# Minibinder design review: ribosome-binding factor A

The target is ribosome-binding factor A from *Chlamydia pneumoniae*.

Target sequence: MTENRRIKRVNALLQEAIAKVILKDVKHPKISNLWITVTRVSLSKDLHSARVYVSVMPHENTKEEALEALKVSAGFIAHRASKNVVLKYFPELHFYLDDIFSPQDYIENLLWQIQEKEKS

Starting binder: NHFSEKEKKEIAKKLRPVVKVLKELEKMGTKAAGGFKKGGREIPYLYVENPDAGKLHYEYLKKKAEKYKEKDPELYKVLKKLVKAMEPLFQ

This is the structural model for those sequences.
Amino acid sequence: MTENRRIKRVNALLQEAIAKVILKDVKHPKISNLWITVTRVSLSKDLHSARVYVSVMPHENTKEEALEALKVSAGFIAHRASKNVVLKYFPELHFYLDDIFSPQDYIENLLWQIQEKEKS
Amino acid sequence: NHFSEKEKKEIAKKLRPVVKVLKELEKMGTKAAGGFKKGGREIPYLYVENPDAGKLHYEYLKKKAEKYKEKDPELYKVLKKLVKAMEPLFQ
């Protein structure tokens, strides 16, 4: 229980720190010209690496270029993000497109569940 | 799972106005409006799951919307509605 909450908290801190760097510090043309959202971060069990899932908007032709730019920038992003998070060891970052997740489905399902309870 | 029924009701109260404006963007039919709708859907999700990260992306949306004030005043009017609807999520 406490370990699970600790991992979840670290994932949240990483997500915020990485998003800040991507939005404010990365000047790569294939990143800074696009709307990139960090949708989730998943730290490995051994804490040495983190999977960073991103959504790239709205250019379907540019998703793979943005992903490659993030991969090339991973060291810079990790270095800058580490300054905003108090961790003994900052994980190595691995970027993936979040092509399975639908924020619209998530929110609509949540609102539907709440509405159904109110009717009952 | 992480929310009480009271918390779920408060979340729904804050999210419904945002969803309405996102639907208005969808009806506009331009590529720019579609982009803001898609990118804007992620912010309510982040408000629920990681509001600190969500705030960063909300501030980015606000900045991006300001670029349309001169380029597309009709879109800009709807984007201002969206920004205003999202404001309570991050205060």
């Amino acid at each position: 229980m406490t370990e699970n909450r600790r991992i979840k908290r670290v994932n949240a801190l990483l997500q915020e720190a990485i998003a800040k760097v991507i939005l404010k510090d990365v000047k790569h043309p294939k990143i800074s010209n696009l709307w990139i959202t960090v949708t989730r971060v998943s730290l490995s069990k051994d804490l040495h690496s983190a999977r960073v899932y991103v959504s790239v908007m709205p250019h379907e032709n540019t998703k793979e270029e943005a992903l490659e730019a993030l991969k090339v920038s991973a060291g810079f992003i990790a270095h800058r993000a580490s300054k905003n998070v108090v961790l003994k060891y900052f994980p190595e970052l691995h970027f993936y497109l979040d092509d399975i997740f639908s924020p619209q489905d998530y929110i609509e399902n949540l609102l539907w569940q709440i509405q159904e309870k109110e009717k009952s | 799972n992480h929310f009480s029924e009271k918390e779920k009701k408060e979340i729904a109260k804050k999210l419904r106005p945002v969803v309405k404006v996102l639907k208005e963007l969808e009806k506009m039919g331009t590529k720019a409006a579609g982009g803001f709708k898609k990118g804007g859907r992620e912010i309510p999700y982040l408000y629920v799951e990681n509001p600190d990260a969500g705030k960063l992306h909300y501030e980015y949306l606000k900045k991006k919307a300001e670029k349309y004030k001169e380029k597309d005043p009709e879109l800009y009017k709807v984007l201002k509605k969206l920004v205003k609807a999202m404001e309570p999520l991050f205060q």

All structures and outcomes here are computed predictions, not laboratory measurements.

## Binder helix 2 and its neighbours

Candidate 1 combines Arg41Tyr in helix 2 with Ala53Val in helix 3. The original arginine hydrogen-bonds to target Gln104, and the alanine rests against target Gln15. Relative to the start, this candidate is predicted to bind better, and it becomes the running best. Tyr41 lies against target Pro103, Gln104 and Ile107 and hydrogen-bonds to Glu108, while Val53 reaches target Gln15 and Glu16. Broader packing may explain the gain, but neither mutation can be credited separately.

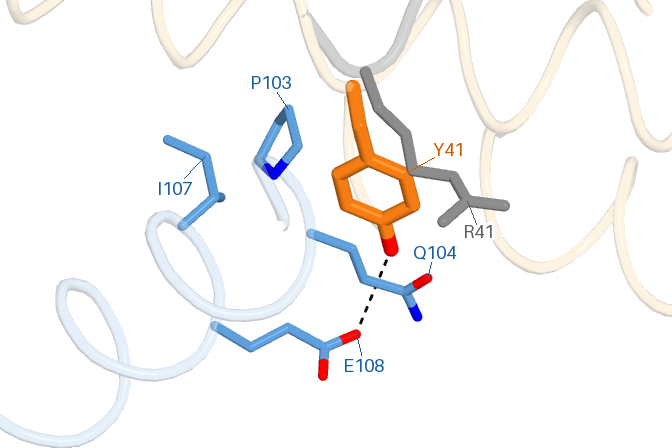
Arg41Tyr, with the old side chain gray, the new one orange, and target Pro103, Gln104, Ile107 and Glu108 blue. These views use one predicted model apiece and draw its polar contacts as dashes; the text follows the consensus of the predictions, so the two can differ.

Candidate 2 makes Gly35Arg in helix 2, where glycine only grazes target Met57 and Pro58. Predicted binding is slightly better than that of the running best, and the mutation is kept. Arginine settles against target Pro58, probably because its long side chain can reach this loop.

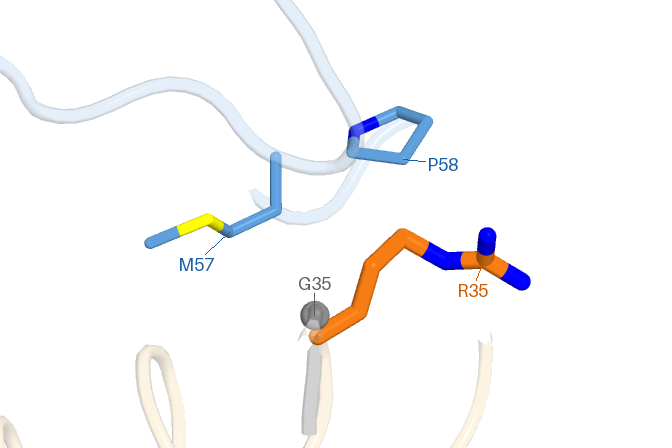
Gly35Arg beside target Met57 and Pro58.

Candidate 3 pairs Gly39Met and Glu42Trp in helix 2. Gly39 scarcely reaches target Trp35 and Met57, while Glu42 hydrogen-bonds to target Thr37 and Ser55. The target is expected to be bound about as well as by the running best, which stays. Both larger residues add packing, but the glutamate's hydrogen bonds disappear, as does the one from binder Tyr45 to the target Thr39 backbone. These effects may cancel.

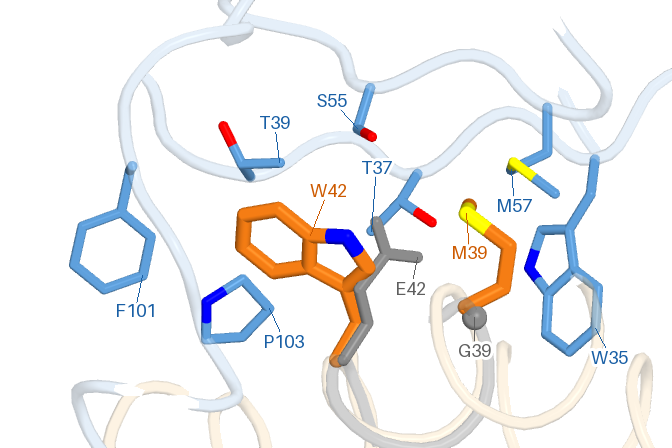
Glu42Trp and Gly39Met with target Trp35, Thr37, Thr39, Ser55, Met57, Phe101 and Pro103.

## Contacts with the target's helices

Candidate 4 makes Ala12Phe in binder helix 1 and Leu56Ser in helix 3. The alanine touches target Ile114, and the leucine covers target Ala19 and Lys20. With both in the sequence, predicted affinity is far lower, and they are dropped. The binder can no longer be placed reliably. Crowding by phenylalanine or loss of leucine's hydrophobic surface could be responsible.

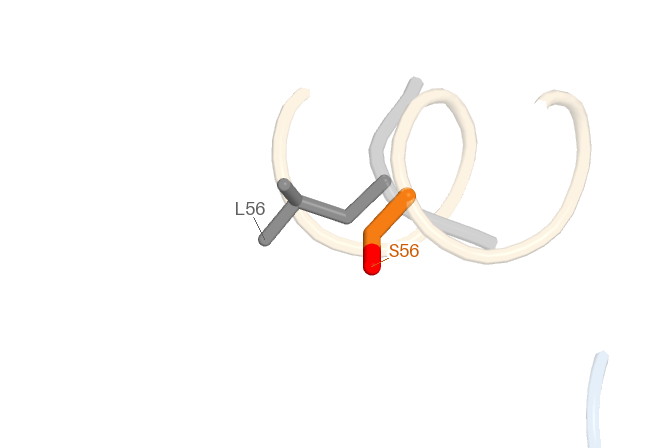
Leu56Ser, with the old binder laid onto the new pose and no target residue near enough to draw.

Candidate 5 combines Arg16Lys in helix 1 with Asn50Lys in the loop before helix 3. Arg16 touches target Leu111 and forms a salt bridge with Glu118. Asn50 hydrogen-bonds to target Gln15 and the target Ala12 backbone. Modelled engagement wanes sharply, so neither is kept. Lys16 retains the Leu111 contact without the salt bridge, and Lys50 loses both hydrogen bonds, plausibly because a long, charged side chain cannot replace a compact amide.

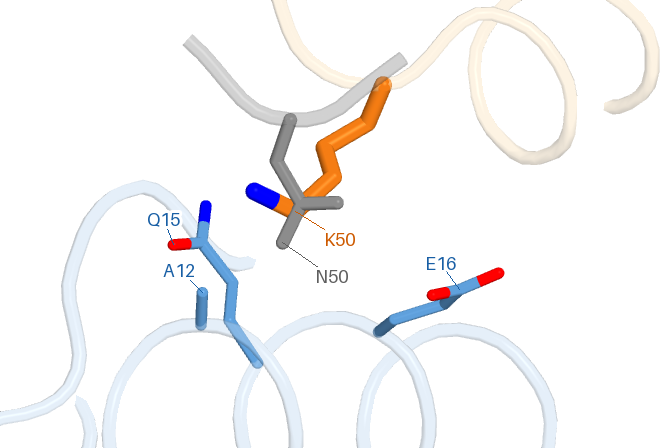
Asn50Lys beside target Ala12, Gln15 and Glu16.

Candidate 6 makes Arg16Lys alone, again opposite target Leu111 and Glu118. The predicted outcome is no real change in binding, and the running best stands. Lysine still touches Leu111, so the lost salt bridge seems dispensable. This points to Asn50Lys as the main cause of the previous loss.

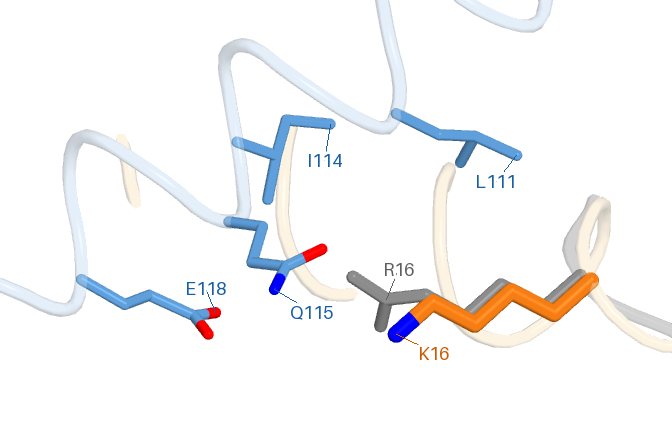
Arg16Lys with target Leu111, Ile114, Gln115 and Glu118.

## Target Trp35 and the C-terminal helix

Candidate 7 joins Tyr41Ala with Lys64Leu. Tyr41 spans target Pro103, Gln104, Ile107 and Glu108, while Lys64 in helix 3 just brushes target Asn33. Relative to the running best, this candidate is expected to bind about the same and is set aside. Ala41 keeps only target Gln104, and Leu64 meets target Trp35. Either that hydrophobic contact compensates, or the tyrosine matters less than its contacts suggest.

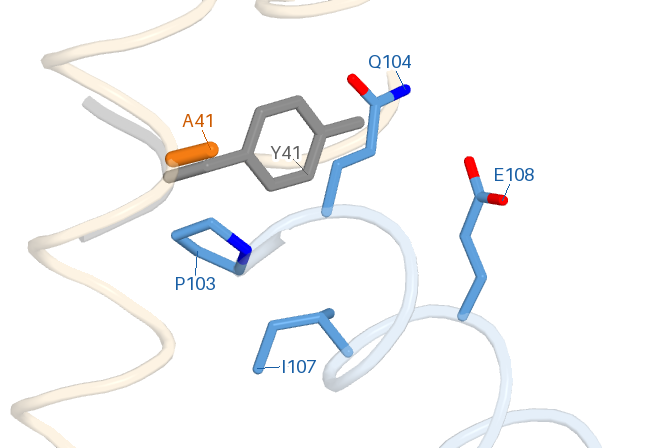
Tyr41Ala with target Pro103, Gln104, Ile107 and Glu108.

Candidate 8, Tyr60Ala in helix 3, removes a side chain that touches target Leu23 and Trp35 and hydrogen-bonds to the Leu34 backbone. Computed binding is on par with the running best, which is retained. Alanine hardly reaches Leu23, but binder His57 gains a hydrogen bond to the target Val38 backbone, possibly offsetting the missing ring.

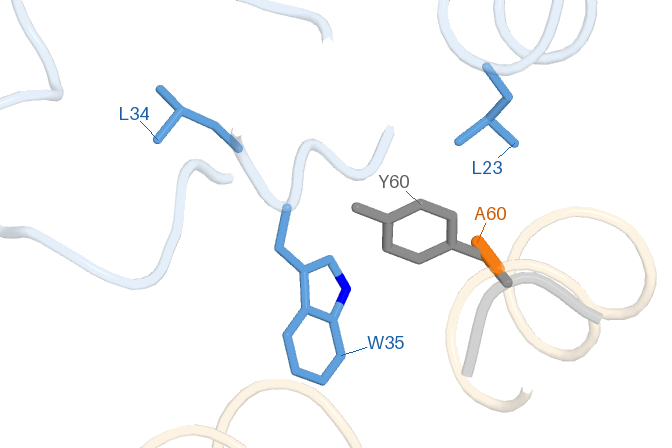
Tyr60Ala beside target Leu23, Leu34 and Trp35.

Candidate 9 makes Lys8Leu in binder helix 1, where lysine touches target Ile114 and sits near the positively charged Lys117. The target is predicted to be bound slightly better, and leucine is carried forward. It preserves the Ile114 contact and probably helps by removing charge repulsion.

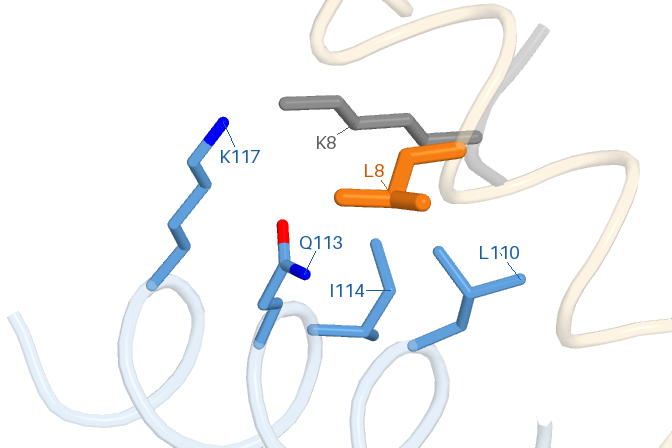
Lys8Leu with target Leu110, Gln113, Ile114 and Lys117.

Candidate 10 is Tyr41Trp, replacing a ring that now touches target Pro103 and Gln104 and hydrogen-bonds to Glu108. Once tryptophan is in place, expected affinity is essentially unchanged, so tyrosine stays. Trp41 lies along target Gln104, Ile107 and Glu108 without the hydrogen bond, further suggesting a tolerant position.

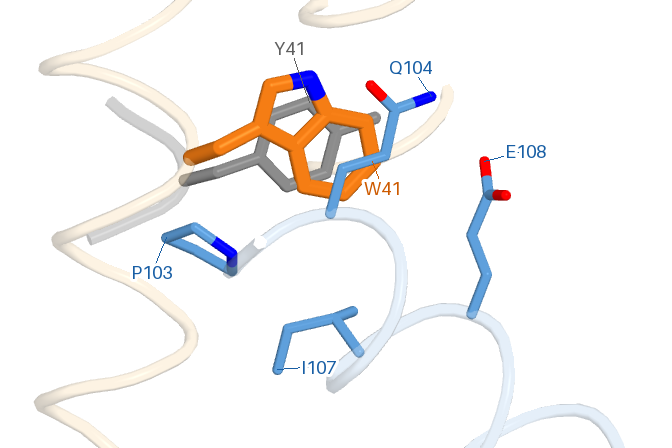
Tyr41Trp with target Pro103, Gln104, Ile107 and Glu108.

Candidate 11 makes Phe3Leu in the binder's N-terminal loop, where phenylalanine has only glancing contact with target Tyr106. Modelled engagement falls steeply, and the mutation is discarded. No dependable bound arrangement emerges. The contacts do not explain this, though the ring might support the binder's own fold.

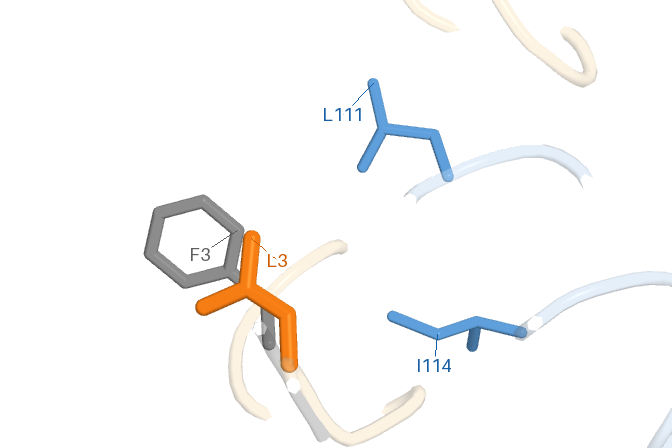
Phe3Leu, with the old binder laid onto the new pose, beside target Leu111 and Ile114.

## The target's strands and their borders

Candidate 12 is Tyr45Asn in helix 2. The tyrosine nestles against target Thr39, Phe101 and Tyr106 and hydrogen-bonds to the Thr39 backbone. The predicted outcome is a loss of binding, so tyrosine remains. Asn45 touches target Phe101, Tyr106 and Ile107 but appears too short to reach the strand at Thr39.

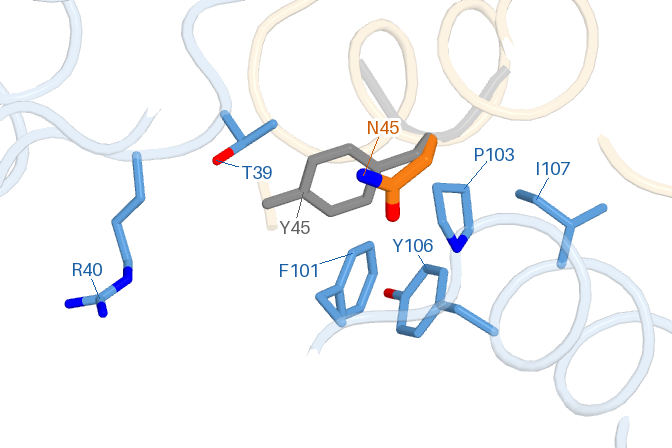
Tyr45Asn with target Thr39, Arg40, Phe101, Pro103, Tyr106 and Ile107.

Candidate 13 pairs Tyr60Ala with Leu61Met in helix 3. Both old residues touch target Trp35, and the tyrosine also contacts Leu23 and Leu34. Relative to the running best, this candidate is predicted to bind slightly better, and both mutations are kept. Met61 holds the Trp35 contact, binder Lys64 joins it, and binder His57 bonds to the target Val38 backbone. Since Tyr60Ala alone is neutral in an earlier background, the flexible methionine may supply the gain, perhaps using the vacated space.

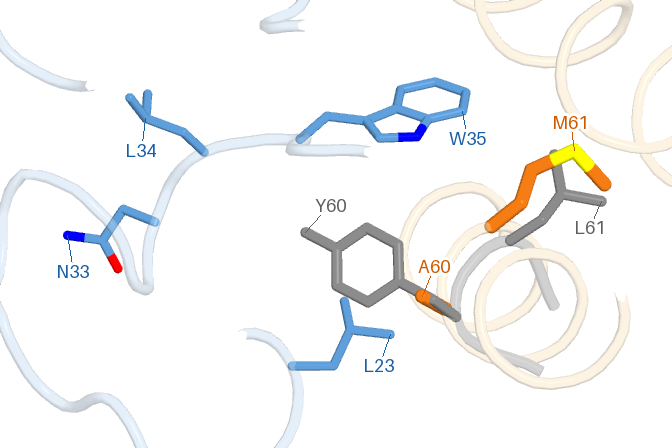
Tyr60Ala and Leu61Met with target Leu23, Asn33, Leu34 and Trp35.

Candidate 14 makes Pro44Ala in helix 2, where proline rests on target Ile107. Predicted binding is slightly better than that of the running best, and alanine is adopted. The contacts are unchanged and offer no explanation, but alanine may steady the helix by providing the backbone hydrogen-bond donor that proline lacks.

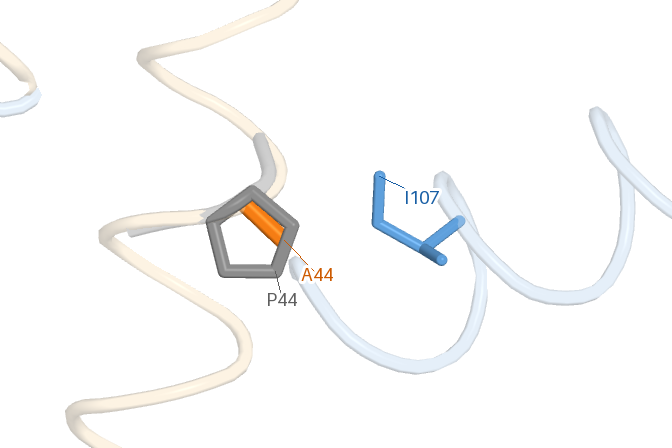
Pro44Ala beside target Ile107.

Candidate 15 is His57Tyr in helix 3. Histidine touches target Leu23 and Thr37 and hydrogen-bonds to the Val38 backbone. The target is expected to be bound about as well as before, so histidine stays. Tyrosine keeps these interactions and adds target Ala19, suggesting that either polar ring suits the site.

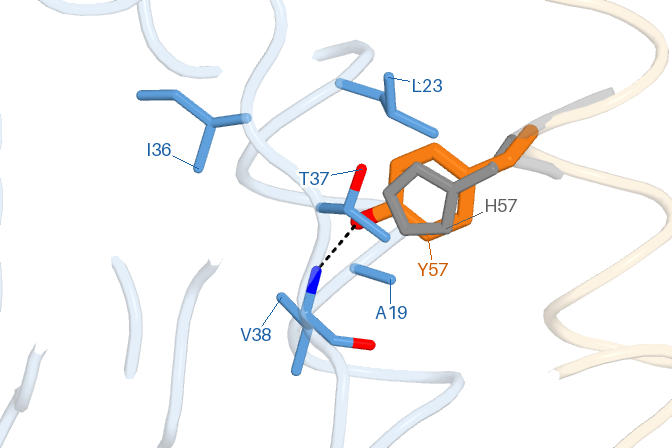
His57Tyr with target Ala19, Leu23, Ile36, Thr37 and Val38.

Candidate 16 combines Glu42Phe and His57Tyr, replacing the glutamate bonded to target Thr37 and Ser55 and the histidine bonded to target Val38. With both present, computed affinity is lower, and neither is kept. Tyr57 adds a bond to the target Ile36 backbone. Phe42 packs broadly but loses the glutamate's hydrogen bonds, and binder Tyr45 loses its hold on target Thr39. Because His57Tyr alone is neutral, Glu42Phe is the likelier cause. Glu42Trp loses the same bonds without a net penalty, so tryptophan or its partner Gly39Met may compensate there.

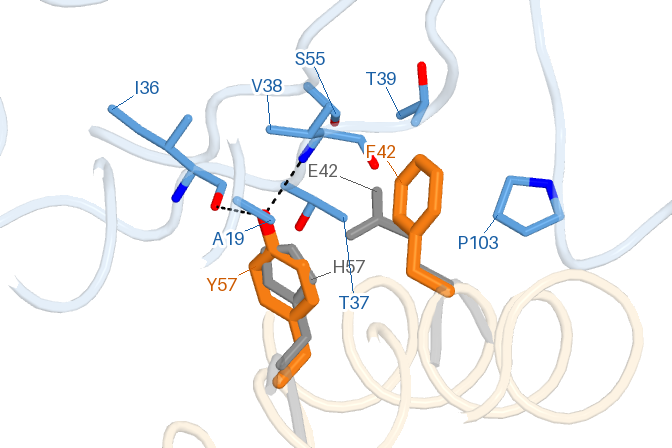
His57Tyr and Glu42Phe with target Ala19, Ile36, Thr37, Val38, Thr39, Ser55 and Pro103.

## The whole interface

Candidate 14 is the overall best and is predicted to bind far better than the start, with a confidently modelled interface. It carries Lys8Leu, Gly35Arg, Arg41Tyr, Pro44Ala, Ala53Val, Tyr60Ala and Leu61Met.

Final sequence: NHFSEKELKEIAKKLRPVVKVLKELEKMGTKAAGRFKKGGYEIAYLYVENPDVGKLHYEAMKKKAEKYKEKDPELYKVLKKLVKAMEPLFQ

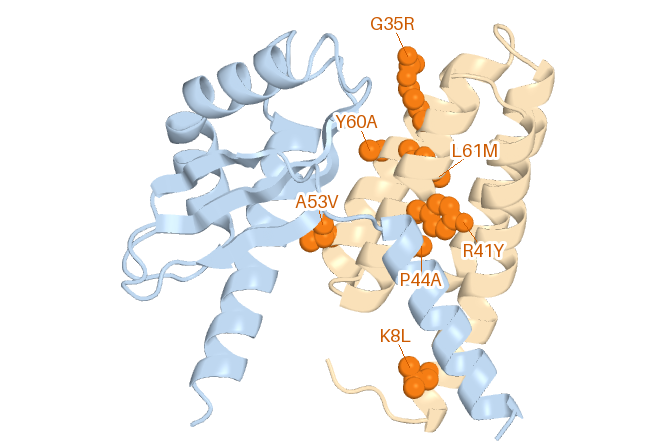
The final complex, with the target pale blue, the binder pale orange and side chains that differ from the start as orange spheres.

The predictions favor well-placed hydrogen bonds surrounded by hydrophobic packing. The apparent anchors are binder Tyr45, whose long aromatic side chain reaches target Thr39; Asn50, whose amide meets target Ala12 and Gln15; and, less certainly, Glu42 against target Thr37 and Ser55.

Around these, the predictions favor uncharged leucine at binder position 8, a long side chain at 35, helix-friendly alanine at 44, a hydrogen-bonding ring at 57, and Ala60 with Met61 near target Trp35. Binder Tyr41 and Val53 are predicted to help as a pair, although position 41 appears permissive. The predictions argue against lysine at 50, asparagine at 45, leucine at 3, Ala12Phe together with Leu56Ser, and probably phenylalanine at 42.